# Fitting an antibody around a protein's tail

How can an antibody grip a site that mixes greasy side chains, charges and a loop ending the chain? The greasy parts need cover, while buried polar groups need partners to replace the water they lose. The target here is an antitoxin Xre/MbcA/ParS-like toxin-binding domain-containing protein from Candidatus Woesearchaeota.

Target sequence: MEKEDIEHILKQHKKLLDKPRSCISEAEQGVLNKYNSLLNQIPKDIKDAMEGVIKEDNYVEWYYSPNEFLGKPPYESPKKEVMDTIHCIEWGIPS

Starting antibody variable domains: VH: QVQLVESGPEMRKPGESLKISCKTSGYNIENDFIAWVRQLPGKGLQWMGIINVFLSSTRYHPSVQGHVTMSTDSSLTTAYLQWSSLKASDTGIYYCARTEFDALTNKYDVSWGQGTLVTVSS VL: DIQLTQSPDSLAVSLGERATINCKSSQSLLYESFNRNLLAWYQHKSGQPPKLLFFWNTNRASGVSDRFSGSGSGTDFTLTIDNLQAEDVALYYCQHHYGSPYNFGQGTKLEIK

Numbering is sequential along each chain. All structures and binding effects here are computed estimates, not measurements.

## The rim and the tail

Heavy-chain Asn52 hydrogen-bonds to the target's Gly52 backbone, while heavy-chain Leu55 has no steady contact. Are Asn52Gln and Leu55Lys harmful or helpful? Very helpful, the prediction says, and both enter the running best. Gln52 hydrogen-bonds to the target's Glu90, and Lys55 forms a salt bridge with it. Giving this acid partners probably explains the gain, though neither mutation can be credited alone.

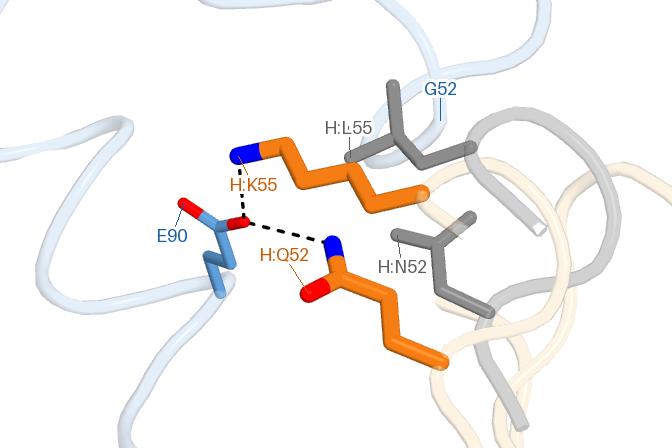
Heavy-chain Asn52Gln and Leu55Lys near target Gly52 and Glu90, with old side chains gray, new ones orange and target residues blue. Each close-up shows one of several predicted models, with close polar atoms joined by dashes; some don't hold up in repeat predictions, and the text doesn't count them.

Light-chain Phe55 rests against the target's Pro94. Is Phe55Val a gain, a loss or a wash? A predicted loss. Valine still reaches the proline, but several heavy-chain contacts disappear. An aromatic face may cradle the proline ring better.

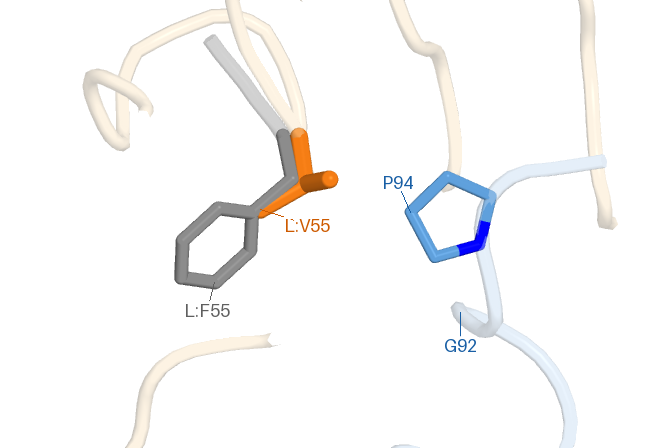
Light-chain Phe55Val with target Gly92 and Pro94.

Heavy-chain Phe54 lies against target Glu51 and Gly52. Heavy-chain Tyr108 touches target Ile89, Ile93 and Pro94 and hydrogen-bonds to the Ile89 backbone. Which way does predicted binding move with Phe54His and Tyr108Gly? Downward. His54 adds a hydrogen bond to Glu51, but Gly108 holds nothing, and heavy-chain Glu100 loses its salt bridge to target Lys55. The missing tyrosine is the likelier cause.

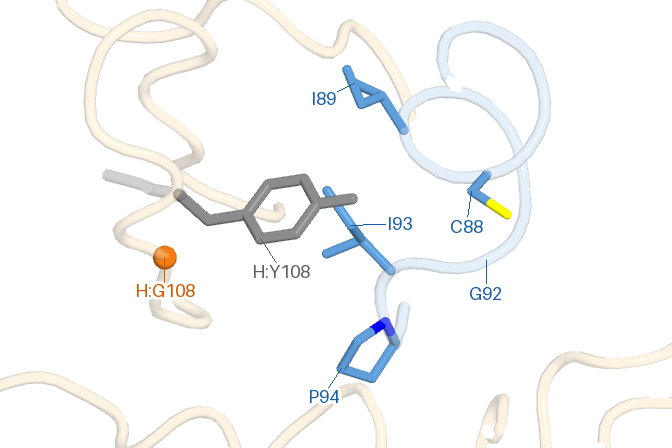
Heavy-chain Tyr108Gly with target Ile89, Ile93, Pro94 and their neighbors.

## Around the third heavy-chain loop

Heavy-chain Leu104 leans on the target's Glu61. Does Leu104Ile raise, lower or preserve predicted binding? It roughly preserves it, and the running best stands. Isoleucine only grazes target Asn58 and Glu61, suggesting that this contact contributes little.

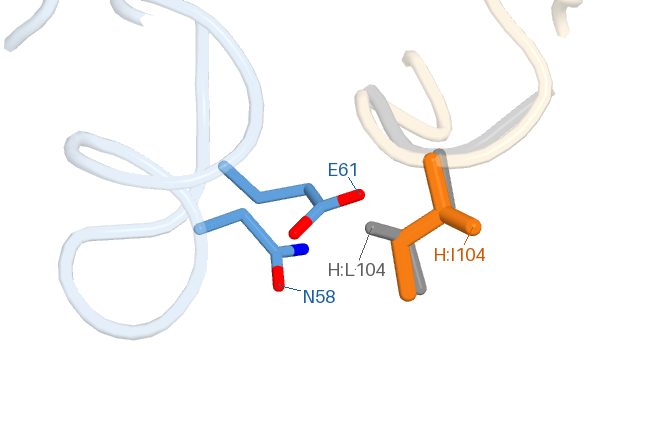
Heavy-chain Leu104Ile with target Asn58 and Glu61.

Heavy-chain Thr99 touches target Ile93 and hydrogen-bonds to the Pro94 backbone, while heavy-chain Phe101 meets target Phe69 and Ile89. Do Thr99Ile and Phe101Ile help or harm? They are predicted to harm badly. No reliable bound arrangement emerges, so contacts cannot explain why, although the pair removes both a hydroxyl and an aromatic ring.

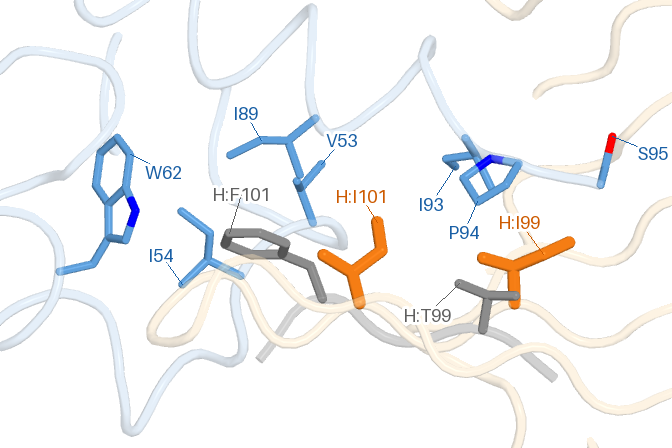
Heavy-chain Phe101Ile and Thr99Ile amid target residues including Ile89, Ile93 and Pro94.

Heavy-chain Thr99 and Tyr108 both touch target Ile93 and Pro94. Do Thr99Ser and Tyr108Gly make a gain, a loss or a wash? A large computed loss. Serine keeps the backbone hydrogen bond, but neither new residue covers Ile93, and heavy-chain Glu100 again loses its salt bridge. The tail seems to need nonpolar cover as well as hydrogen bonds.

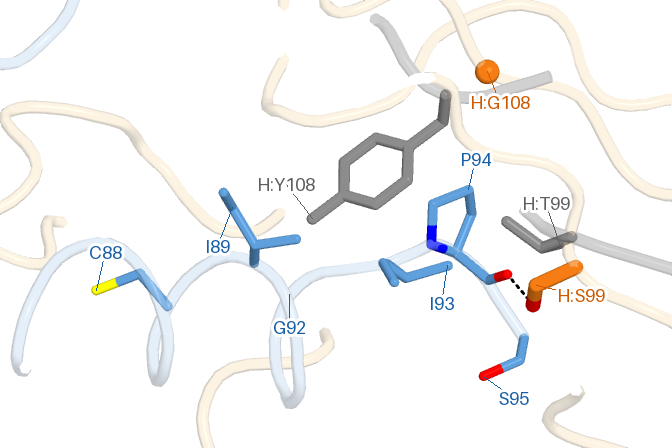
Heavy-chain Thr99Ser and Tyr108Gly with target Ile89, Ile93, Pro94 and Ser95.

## The first and second heavy-chain loops

Heavy-chain Tyr27 hydrogen-bonds to target Lys55, and heavy-chain Ile50 brushes target Ser95. Where does predicted binding go with Tyr27Arg and Ile50Thr? It stays about flat, and neither is kept. Arg27 puts a positive charge near the lysine, and Thr50 makes no steady contact. Water may screen the repulsion.

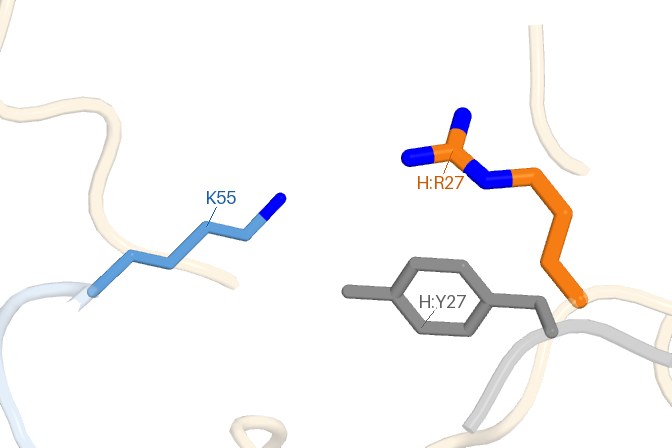
Heavy-chain Tyr27Arg with target Lys55.

Heavy-chain Phe33 sits against target Ile93. Does Phe33Trp raise, lower or preserve binding? It raises predicted binding and joins the running best. Tryptophan keeps Ile93 and also reaches target Val53 and Glu90. Its broader ring probably fills spare room between the two stretches of target chain.

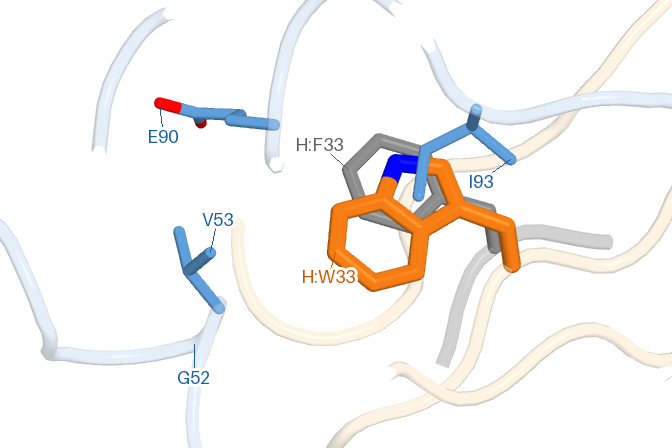
Heavy-chain Phe33Trp with target Gly52, Val53, Glu90 and Ile93.

Heavy-chain Phe54 covers target Glu51 and Gly52, and light-chain Phe55 supports target Pro94. Is pairing heavy-chain Phe54Tyr with light-chain Phe55Ser harmful or helpful? Harmful, as modelled. Both keep their partners, but light-chain Trp56 loses a hydrogen bond to the target's Gly92 backbone. The earlier valine result casts suspicion on removing the ring beside Pro94.

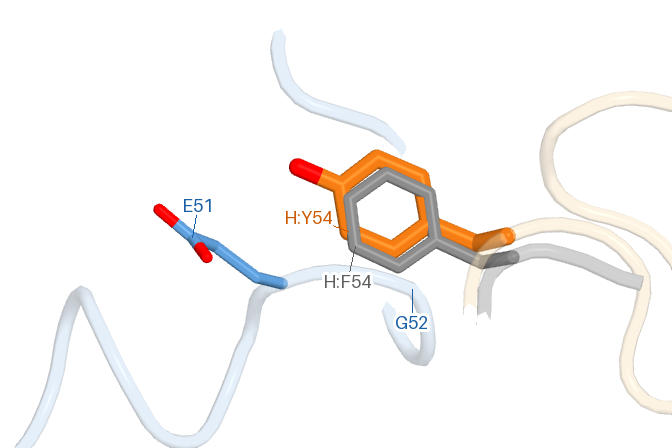
Heavy-chain Phe54Tyr with target Glu51 and Gly52.

## The hydrophobic patch and its borders

Heavy-chain Phe101 now spans target Ile54, Phe69 and Ile89, while light-chain Ser33 skims target Lys80 and Asp84. Are Phe101Val and Ser33Arg a gain, a loss or a wash? A large predicted loss. Val101 touches target Val53 and Ile93 instead, and Arg33 meets Cys88 without forming a salt bridge. Valine may be too short to span the patch, though arginine could share the blame.

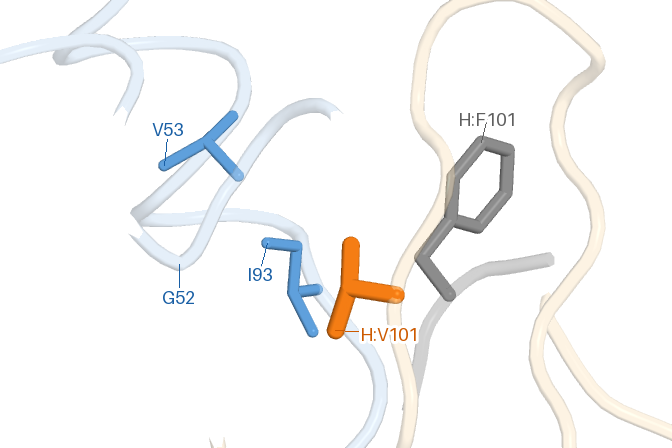
Heavy-chain Phe101Val with target Gly52, Val53 and Ile93, the old binder laid onto the new pose.

Heavy-chain Phe101 fills that same patch, and light-chain Leu38 touches target Gly92. Which way do Phe101Leu and Leu38Pro move computed binding? Sharply downward. The complex cannot be placed with confidence, leaving the cause uncertain. Leucine lacks the flat ring, and proline could distort the light-chain loop.

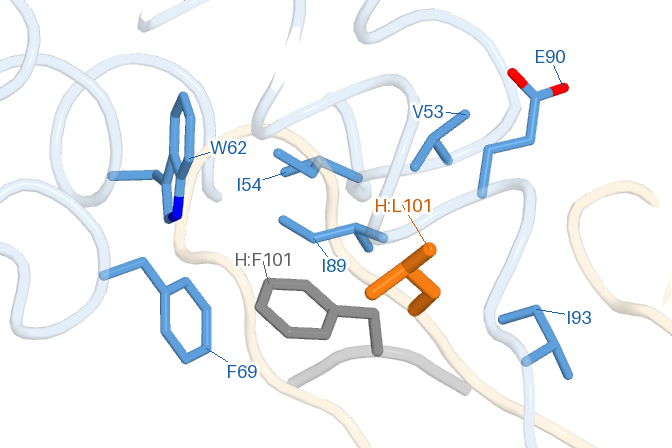
Heavy-chain Phe101Leu laid onto the earlier design's pose, near target Ile54, Phe69 and Ile89.

Heavy-chain Gln52 hydrogen-bonds to target Glu90. Light-chain His97 lies along target Gly92, Ile93 and Pro94, bonding to the Ile93 and Ser95 backbone. Do Gln52Asn and His97Ser raise, lower or preserve predicted binding? They lower it. Ser97 bonds to the Gly92 backbone, while Asn52 has no steady partner. One carbon shorter than glutamine, it probably cannot reach Glu90.

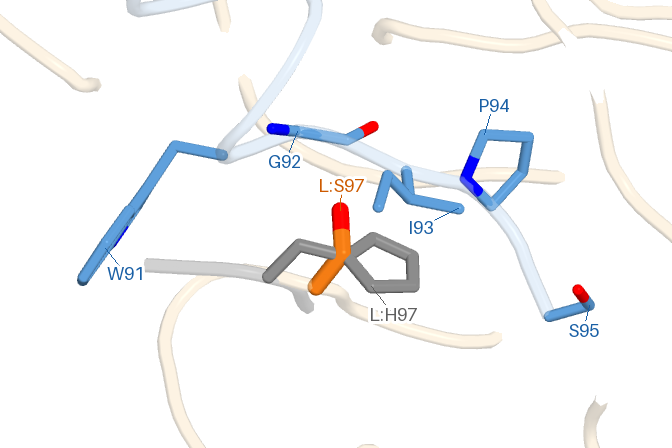
Light-chain His97Ser with target Trp91 through Ser95.

## The light-chain face

Light-chain Leu38 rests on target Gly92. Does Leu38Ile help or harm? Neither, by prediction, so leucine stays. Isoleucine makes the same contact, suggesting that either nonpolar shape fits.

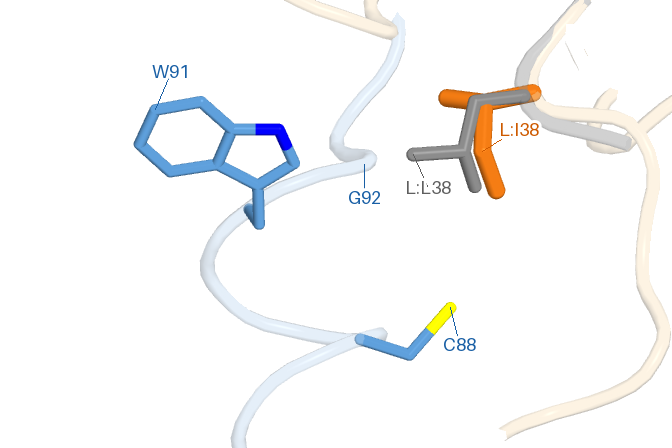
Light-chain Leu38Ile with target Cys88, Trp91 and Gly92.

Heavy-chain Thr99 touches target Ile93 and hydrogen-bonds to Pro94 and Ser95, with light-chain Phe55 also against Pro94. Are Thr99Ser and Phe55Leu a gain, a loss or a wash? An expected loss. Leucine still meets the proline, but serine keeps only the Pro94 backbone bond. Both mutations probably loosen the fit around the tail.

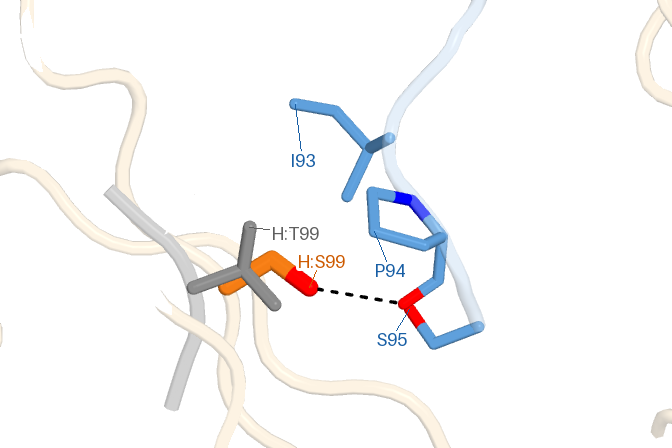
Heavy-chain Thr99Ser with target Ile93, Pro94 and Ser95.

Light-chain Tyr31 touches target Cys88, and light-chain Phe55 touches Pro94. Where do Tyr31Phe and Phe55Leu take predicted binding? Far downward. Both contacts survive and Phe31 adds target Trp91, but light-chain Trp56 slips off Cys88 and Ile89. That slippage may contribute, though the contacts do not fully explain so large a drop.

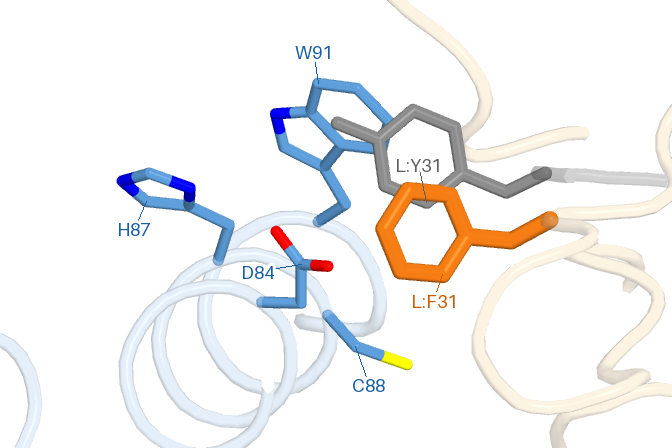
Light-chain Tyr31Phe with target Asp84, His87, Cys88 and Trp91.

Light-chain Phe34 touches target Phe69, Thr85 and Cys88, while light-chain His97 runs along the tail. Do Phe34Ala and His97Ser raise, lower or preserve binding? They raise predicted binding, and both are kept. Ala34 retains only Cys88, and Ser97 hydrogen-bonds to the Gly92 and Ile93 backbone. Light-chain Arg36 gains Cys88 and heavy-chain Arg59 gains Trp91, so smaller side chains may let the surfaces settle closer. Neither mutation is tested alone, but this result makes Gln52Asn the likelier cause of the earlier loss involving His97Ser.

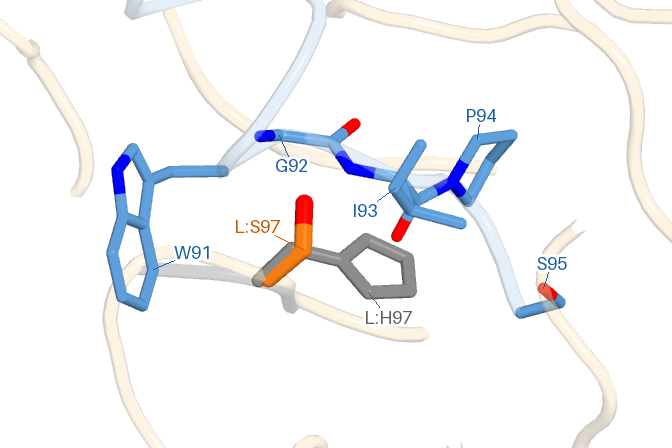
Light-chain His97Ser with target Gly92, Ile93 and neighboring tail residues.

## What this target asks of a binder

The best design overall carries heavy-chain Phe33Trp, Asn52Gln and Leu55Lys, plus light-chain Phe34Ala and His97Ser. It is predicted to bind far better than the start, with a confidently modelled interface.

Its sequence: VH: QVQLVESGPEMRKPGESLKISCKTSGYNIENDWIAWVRQLPGKGLQWMGIIQVFKSSTRYHPSVQGHVTMSTDSSLTTAYLQWSSLKASDTGIYYCARTEFDALTNKYDVSWGQGTLVTVSS VL: DIQLTQSPDSLAVSLGERATINCKSSQSLLYESANRNLLAWYQHKSGQPPKLLFFWNTNRASGVSDRFSGSGSGTDFTLTIDNLQAEDVALYYCQHSYGSPYNFGQGTKLEIK

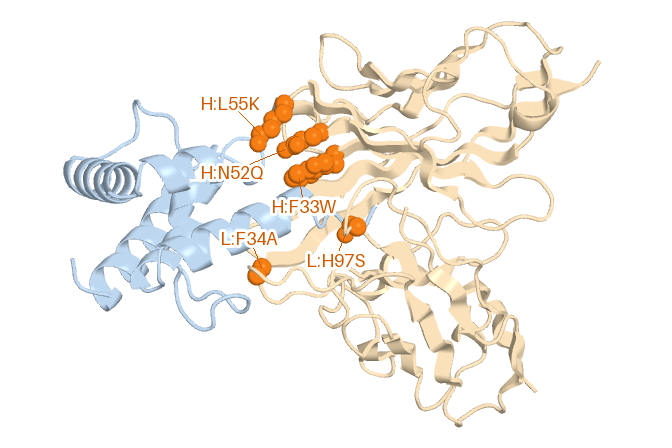
The final complex, with the target pale blue, the binder pale orange and side chains that differ from the start as orange spheres.

The predictions favor enclosing the target's tail, Gly92 to Ser95, with aromatic rings and hydrogen-bonding groups. Heavy-chain Trp33 and Tyr108 cover Ile93, and light-chain Phe55 supports Pro94. Heavy-chain Thr99 and light-chain Ser97 supply small polar partners. Beside the tail, the predictions favor heavy-chain Phe101 across target Ile54, Phe69 and Ile89, and the long, polar heavy-chain Gln52 and Lys55 at target Glu90.

They disfavor shrinking light-chain Phe55 and, with less certainty because these changes always come paired, replacing heavy-chain Thr99, Phe101 or Tyr108 or shortening Gln52. Heavy-chain positions 27, 50 and 104 appear tolerant of the changes tried, as does light-chain 38 of isoleucine. Bulk seems useful only where it fits, since the predictions favor small residues together at light-chain 34 and 97.